A threonine on a helix of the target sits among hydrophobic side chains from the binder, its methyl group giving them a small nonpolar surface to lean on. The target is an aralkylamine N-acetyltransferase from Obtectomera, and the binder is a 73-residue minibinder. Every structure and binding outcome here is computed rather than measured.

Target sequence: MADFVVVMPSMKDAVIQHLRDSFFADEPLNKAVGLCERGQPHAALERLCLATMTDGLSIAAMDGDKVLGVALNGILRHGDIEQSIEKIKQSTDEKFNKIFNILYTVSRDLNLFNTFEVDLIMECRIISVHENARGRGLAKELMKRSIDLARDNEFKLFKVDATGAFSQRICRSLSLEELKSVRYDEYCDESGTPIFRVPPPDHALCVMILKLP

Starting binder: MSRAERLLRKRVREFLDLRPGEPLDDMEDNIDEVVGRLRNFDRRLFPDEGFSEFSDEELEEVLREVIEEIRRE

Backbone model:
């Protein structure tokens, strides 16, 4: 039986190792561009994960000291998306930049803060379950508990950038609504060549949202 | 040093350990924002043992001291 806990700073090494073994290699866009080798570190991704943990809203599914899965949730504030876009313009990590450019620019263009009249958004940035722990409903439970945290902390909007069929299905099962969809085979450079070649069953980036009362 | 101040310094180091790629000079240049994030970190993760008794000026002072300690390491 898995125990669900808020990610504490003391857990950072275990969480990062879980991500190296799972999400970093397996996430559809990471995989499409060959961002990460399984089990190996990725400096920019790890910095994003660690910084997200500072918001105190991340959840881990635990079996004793072993991390079975995590939801890394962070706070999105006015100006954060624009700042992130500026940071990737200064970065030479081309694969990382390719991935985060679609994530950041799609979200920027939705004008979320004005559209929903909010000053803060809780964003589930990463959801990851170890391959050997799949089929137990852990990913859904992690996201459900993330939504409960958003309510308990008085957020009015919860957001997920769902890059593949699995995360999209979890979002829909928890009543998140699709605000925007960008098909990978229609996301092209100026010459008409798709930026990402993503194999089935993953076809689009979907920005999924849930308004909270 | 009081027990509360020792706890604060421990929490500041835990907070900074989660930001390893952030330049220390940038944090000092944006110290009010960093203090706000430190306070949220403490409130959410350590609600029973937080440092709400410290003013923002006191948090800033300890944060600057810990940053300087890290520079010497």
């Amino acid at each position: 039986m898995a125990d669900f806990v808020v990610v504490m700073p003391s857990m950072k090494d275990a969480v990062i190792q879980h991500l190296r073994d799972s999400f970093f290699a397996d996430e559809p866009l990471n995989k499409a561009v060959g961002l990460c080798e399984r089990g190996q570190p990725h400096a920019a991704l790890e910095r994003l994960c660690l910084a997200t943990m500072t918001d105190g809203l991340s959840i881990a599914a635990m079996d004793g000291d072993k991390v079975l899965g995590v939801a890394l949730n962070g706070i999105l504030r006015h100006g954060d998306i624009e700042q992130s876009i500026e940071k990737i313009k200064q970065s030479t990590d081309e694969k990382f930049n390719k991935i985060f450019n679609i994530l950041y620019t799609v979200s920027r263009d939705l004008n979320l803060f004005n559209t929903f009249e909010v000053d803060l958004i809780m964003e589930c940035r990463i959801i990851s379950v170890h391959e050997n722990a799949r089929g137990r409903g852990l990913a859904k439970e992690l996201m459900k508990r993330s939504i409960d945290l958003a309510r308990d902390n008085e957020f009015k909007l919860f957001k997920v950038d769902a890059t593949g069929a699995f995360s999209q299905r979890i979002c829909r099962s928890l009543s998140l609504e699709e605000l925007k969809s960008v098909r990978y085979d229609e996301y092209c450079d100026e010459s008409g060549t798709p930026i990402f070649r993503v194999p089935p069953p993953d076809h689009a980036l979907c920005v999924m949202i849930l308004k909270l009362p | 040093m009081s027990r509360a101040e020792r706890l604060l310094r421990k929490r500041v180091r835990e907070f900074l350990d989660l930001r390893p790629g952030e330049p220390l000079d940038d944090m000092e240049d944006n110290i009010d924002e960093v203090v706000g994030r430190l306070r949220n970190f403490d409130r959410r993760l350590f609600p029973d043992e937080g440092f709400s008794e410290f003013s923002d000026e006191e948090l800033e002072e300890v944060l600057r001291e810990v940053i300087e300690e890290i520079r010497r390491e």

That threonine is Thr54, met by the binder's Phe15, Leu18 and Phe41. Nearby, the binder's Leu45 and Phe46 cover the target's Met8 and Pro9. Each candidate is compared with the parent, the best design so far.

## Candidate 1: L18H

It seems from the prediction that the L18H variant binds the target far less strongly than the parent. Leu18, on the binder's first helix, rests against the target's Pro9, Lys12, Leu50 and Thr54 and shares a backbone hydrogen bond with Ala51. With histidine, no reliable complex emerges. A flat, polar ring probably suits this largely nonpolar niche poorly.

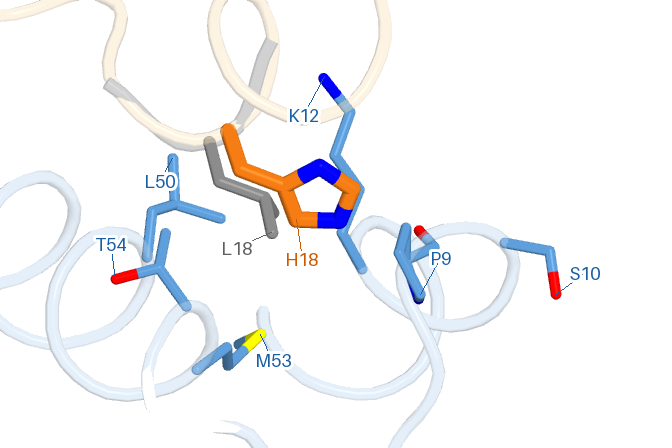
L18H overlaid on the parent's pose, with the old side chain gray, the new one orange and target residues, including Pro9, Lys12, Leu50 and Thr54, blue. Only one of the repeated predictions is pictured each time, with dashes for its possible hydrogen bonds; the text counts only contacts that most of the models share.

## Candidate 2: S55T

Upon S55T, the complex is predicted to form about as readily. Neither serine nor threonine at this binder loop position makes lasting contact with the target, so the extra methyl group has little to act on. The parent stays.

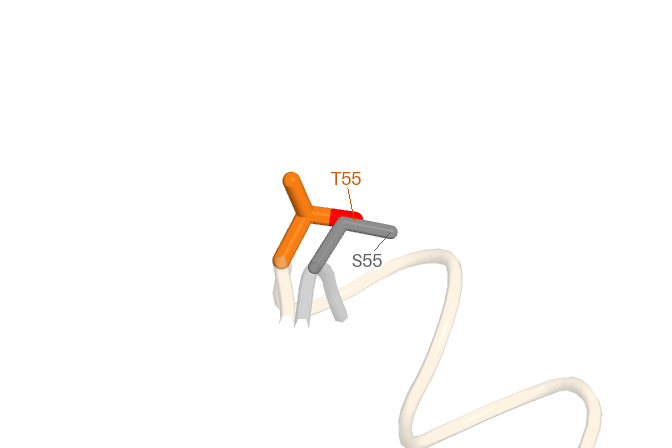
S55T, with no target residue near enough to draw.

## Candidate 3: L18V+G21I+R37W+F46A

L18V+G21I+R37W+F46A is expected to weaken binding greatly, and the binder has no dependable placement. Valine shortens the side chain in the Leu18 niche, while alanine removes the ring covering the target's Met8 and Pro9. Bulky residues also replace Gly21 and Arg37, near the target's Arg47 and Arg77 respectively. Any of these could contribute.

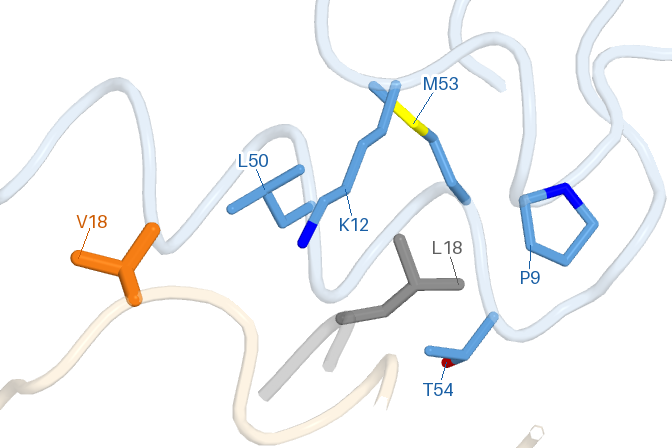
L18V overlaid on the parent's pose, among the target's Pro9, Lys12, Leu50, Met53 and Thr54.

## Candidate 4: F15I

Once F15I is made, the modelled binder grips the target far more loosely than the parent does. Phe15, on the first helix, lies against the target's Thr54; with isoleucine, the binding arrangement is uncertain. Both side chains are hydrophobic, which suggests that the ring's reach or shape matters, either at Thr54 or within the binder's fold.

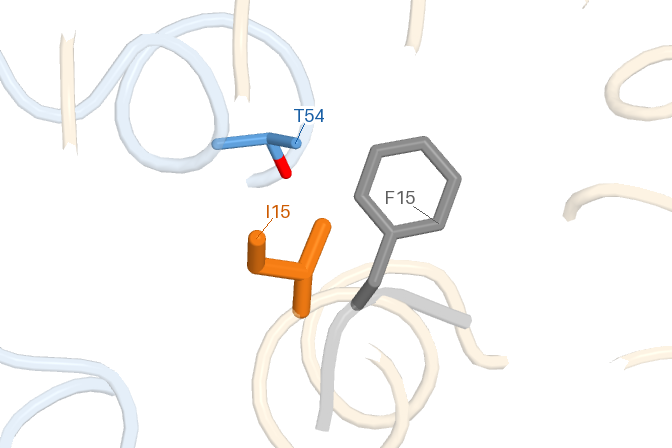
F15I beside the target's Thr54.

## Candidate 5: G21A

According to the prediction, G21A makes the binder much worse at holding the target. Gly21, in the loop after the first helix, only grazes the target's Arg47. Alanine sits against that arginine, and the binder's Arg19 gains contact with Thr54. These gains do not explain the loss. The loop may need a backbone conformation that glycine adopts most easily.

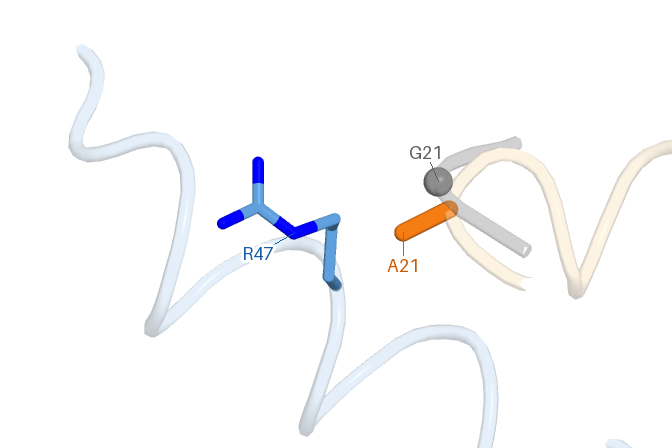
G21A beside the target's Arg47.

## Candidate 6: D17N+L18I+R19N+F46L

The D17N+L18I+R19N+F46L variant seems, in the model, to bind far less strongly than the parent, with no trustworthy pose. Asp17, which has a backbone hydrogen bond to the target's Lys12, loses its charge, as does Arg19 near Thr54. Isoleucine moves the branch of Leu18 closer to the backbone, and leucine offers the target's Met8 and Pro9 less surface than Phe46. The effects cannot be separated.

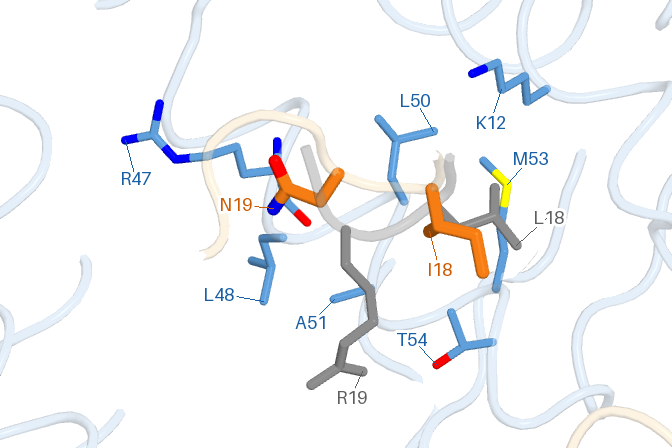
L18I and R19N overlaid on the parent's pose, near the target's Lys12, Leu50, Ala51 and Thr54.

## Candidate 7: D17Q+R19Y+R37M+L45V

Upon D17Q+R19Y+R37M+L45V, the computed complex forms far less readily, and no convincing arrangement appears. Leu45, on the binder's third helix, reaches the target's Met8, Pro9 and Gly56, and the shorter valine may fall short of them. However, three charged binder residues near the target's Lys12, Thr54 and Arg77 turn neutral at the same time.

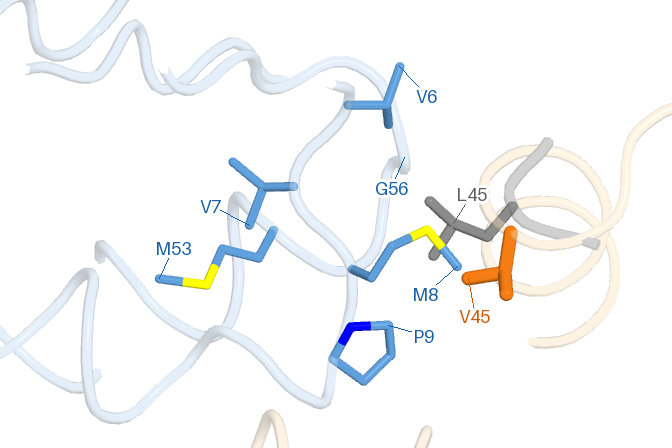
L45V overlaid on the parent's pose, near the target's Met8, Pro9 and Gly56.

## Candidate 8: F15I+R19K+P20A+L45Y

F15I+R19K+P20A+L45Y is expected to weaken binding sharply. The binder's position is again unresolved. Alanine removes the rigid Pro20 ring from the target's Leu50, tyrosine brings bulk and a hydroxyl to the Leu45 site, and lysine keeps the charge of Arg19. F15I causes a large predicted loss alone, so little can be learned about its companions.

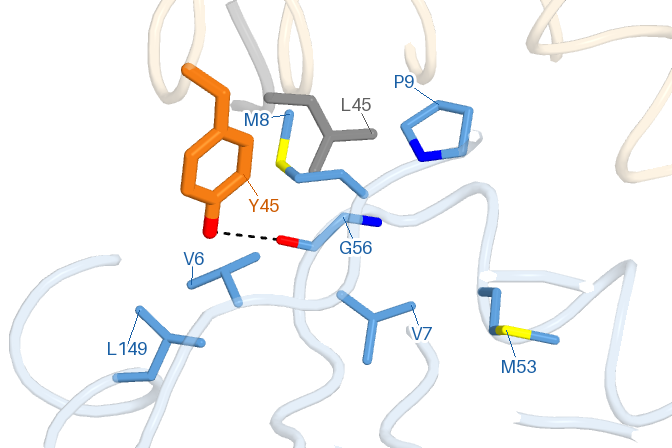
L45Y near the target's Met8, Pro9, Met53 and Gly56.

## Candidate 9: F15L+L18W+R37K+F46H

With F15L+L18W+R37K+F46H in place, the predicted grip is far looser than the parent's, and no pose is credible. Lysine keeps the charge of Arg37, but three hydrophobic contacts change. Leucine removes the ring at the target's Thr54, tryptophan may overfill the Leu18 niche, and histidine puts polar atoms where Phe46 meets the target's Met8 and Pro9.

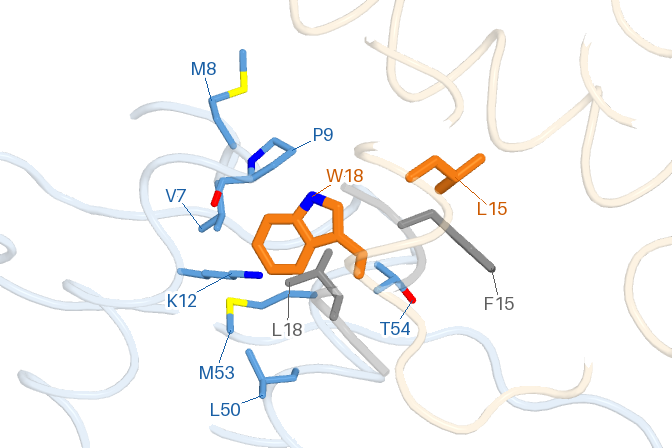
L18W and F15L near the target's Pro9, Lys12, Leu50 and Thr54.

## Candidate 10: R37L

According to the prediction, R37L makes the binder worse at holding the target. Arg37, on the third helix, lies close to the target's similarly charged Arg77, whereas leucine hardly reaches it. Removing that repulsion might look helpful, so these contacts leave the loss unexplained. Arginine's long polar side chain may offer something in return, perhaps attraction to the target's nearby Asp80.

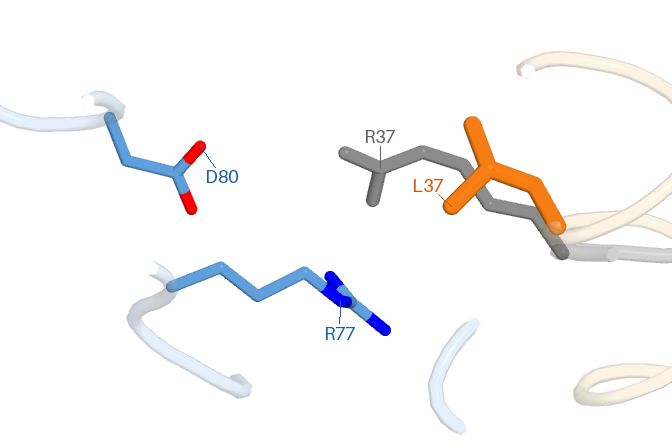
R37L with the target's Arg77 and Asp80.

## Candidate 11: D17E+L18Y+R19K+L45K

It seems that the D17E+L18Y+R19K+L45K variant binds far less strongly than the parent, and the prediction cannot place it reliably. Binder positions 17 and 19 keep their charges. Tyrosine in the Leu18 niche and lysine against the target's Met8, Pro9 and Gly56 are likelier causes, since both bring polar groups to hydrophobic contacts, but neither is tested alone.

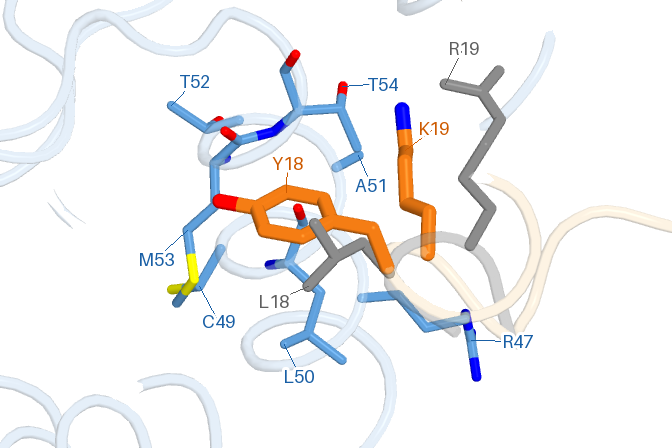
L18Y and R19K overlaid on the parent's pose, near the target's Leu50, Ala51, Met53 and Thr54.

## Candidate 12: I67R

Upon I67R, the complex is predicted to form more readily. Position 67, on the binder's fourth helix, has no lasting target contact before or after, so the interface offers no explanation. Arginine favors helices and tolerates solvent, and may help the binder's own fold. I67R is carried forward into the new parent.

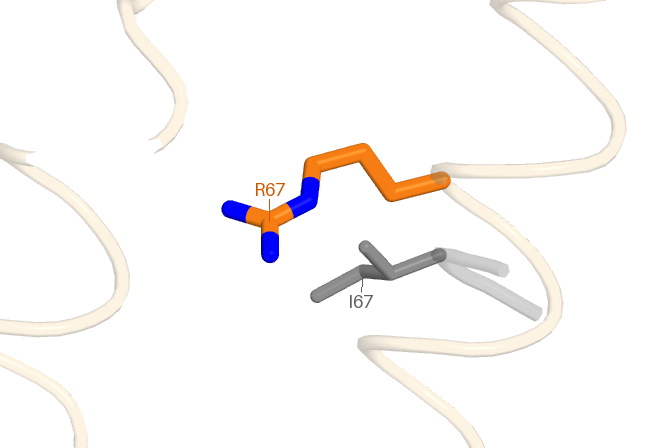
I67R, with no target residue within drawing range.

## Candidate 13: R19L

R19L is expected to improve binding. Arg19, in the binder loop beside Leu18, only brushes the target's Thr54, whereas leucine settles against both Ala51 and Thr54. Their methyl groups plausibly suit a compact hydrophobic partner better than a long, charged one. The parent now carries R19L+I67R.

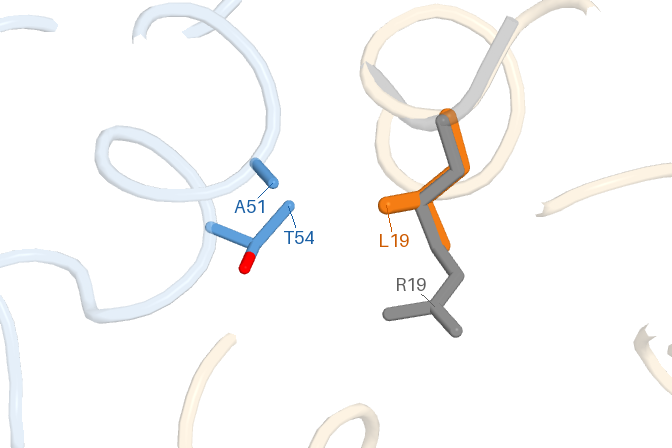
R19L with the target's Ala51 and Thr54.

## Candidate 14: L18F+L19E+R37I+L45F

Once L18F+L19E+R37I+L45F is made, the modelled binder grips far more loosely than the parent and has no well-defined pose. In this parent, Leu18 touches the target's Lys12, Leu50, Met53 and Thr54, and Arg37 forms a salt bridge with the target's Asp80. Isoleucine cannot make that bridge, glutamate puts a charge where Leu19 meets the target's Ala51, and two rings may crowd sites that fit leucine. No single cause is isolated.

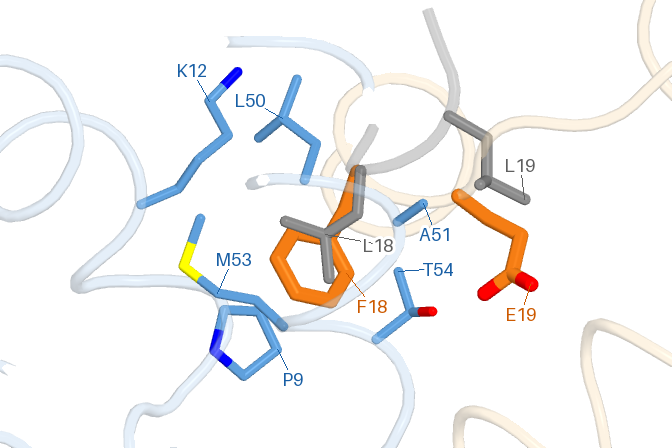
L18F and L19E near the target's Leu50, Ala51, Met53 and Thr54.

## Candidate 15: A4L+D32E+L38F+N40G

According to the prediction, A4L+D32E+L38F+N40G makes the binder better at holding the target. Position 4 on the first helix and positions 32 and 38 on the third have no lasting target contact before or after. Glycine removes the faint contact of Asn40 with the target's Arg77.

Meanwhile, the binder's Arg44 trades its hydrogen bond to the target's Asn153 for one to the Asp55 backbone, and comes close to the like-charged Arg77. A small adjustment of the third helix could be responsible, but no individual replacement can be credited. All four are kept.

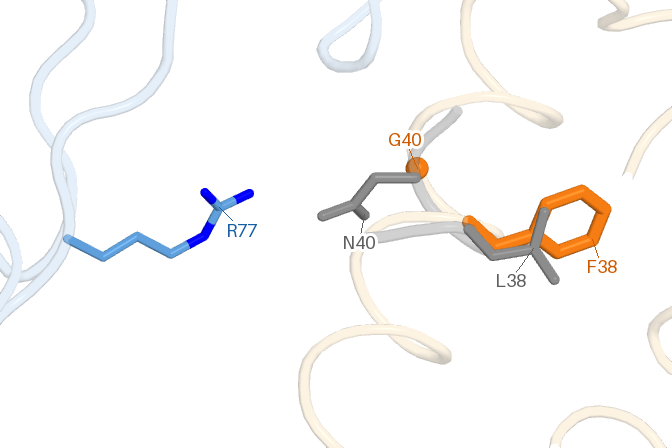
N40G and L38F with the target's Arg77.

## What the target wants

The best design overall carries A4L+R19L+D32E+L38F+N40G+I67R. It is predicted to bind far better than the starting design, and its interface is modelled with confidence.

Final binder: MSRLERLLRKRVREFLDLLPGEPLDDMEDNIEEVVGRFRGFDRRLFPDEGFSEFSDEELEEVLREVREEIRRE

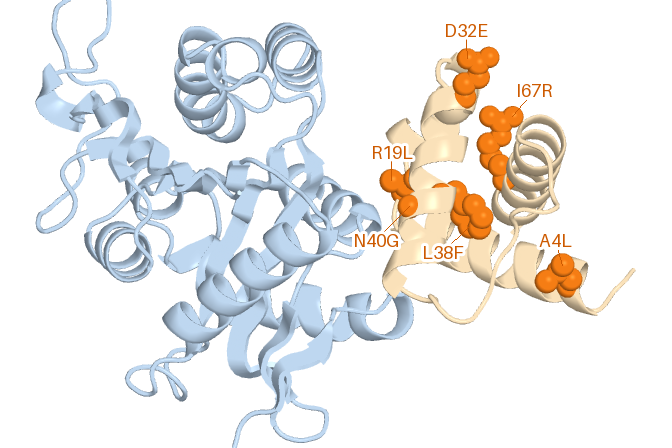
The final complex, with the target pale blue, the binder pale orange and side chains that differ from the start shown as orange spheres.

The predictions favor hydrophobic cover around the target's Thr54, supplied by the binder's Phe15, Leu18, Leu19 and Phe41. Single replacements support an aromatic ring at 15 and leucine at both 18 and 19. The binder's Pro20 on the target's Leu50, Leu45 on Met8, Pro9 and Gly56, and Phe46 on Met8 complete the patch, although these three are changed only in combinations.

At the polar edge, the predictions favor keeping the binder's Arg37 despite the target's nearby Arg77; in the final model it hydrogen-bonds to Thr54. The binder's Asp17 and Arg44 add hydrogen bonds to the target's Lys12 and Asp55. Replacements away from the interface can also help.

The predictions argue against histidine at binder position 18, isoleucine at 15, leucine at 37 and even a methyl group added to Gly21. Replacing several contact residues together brings a large predicted loss every time.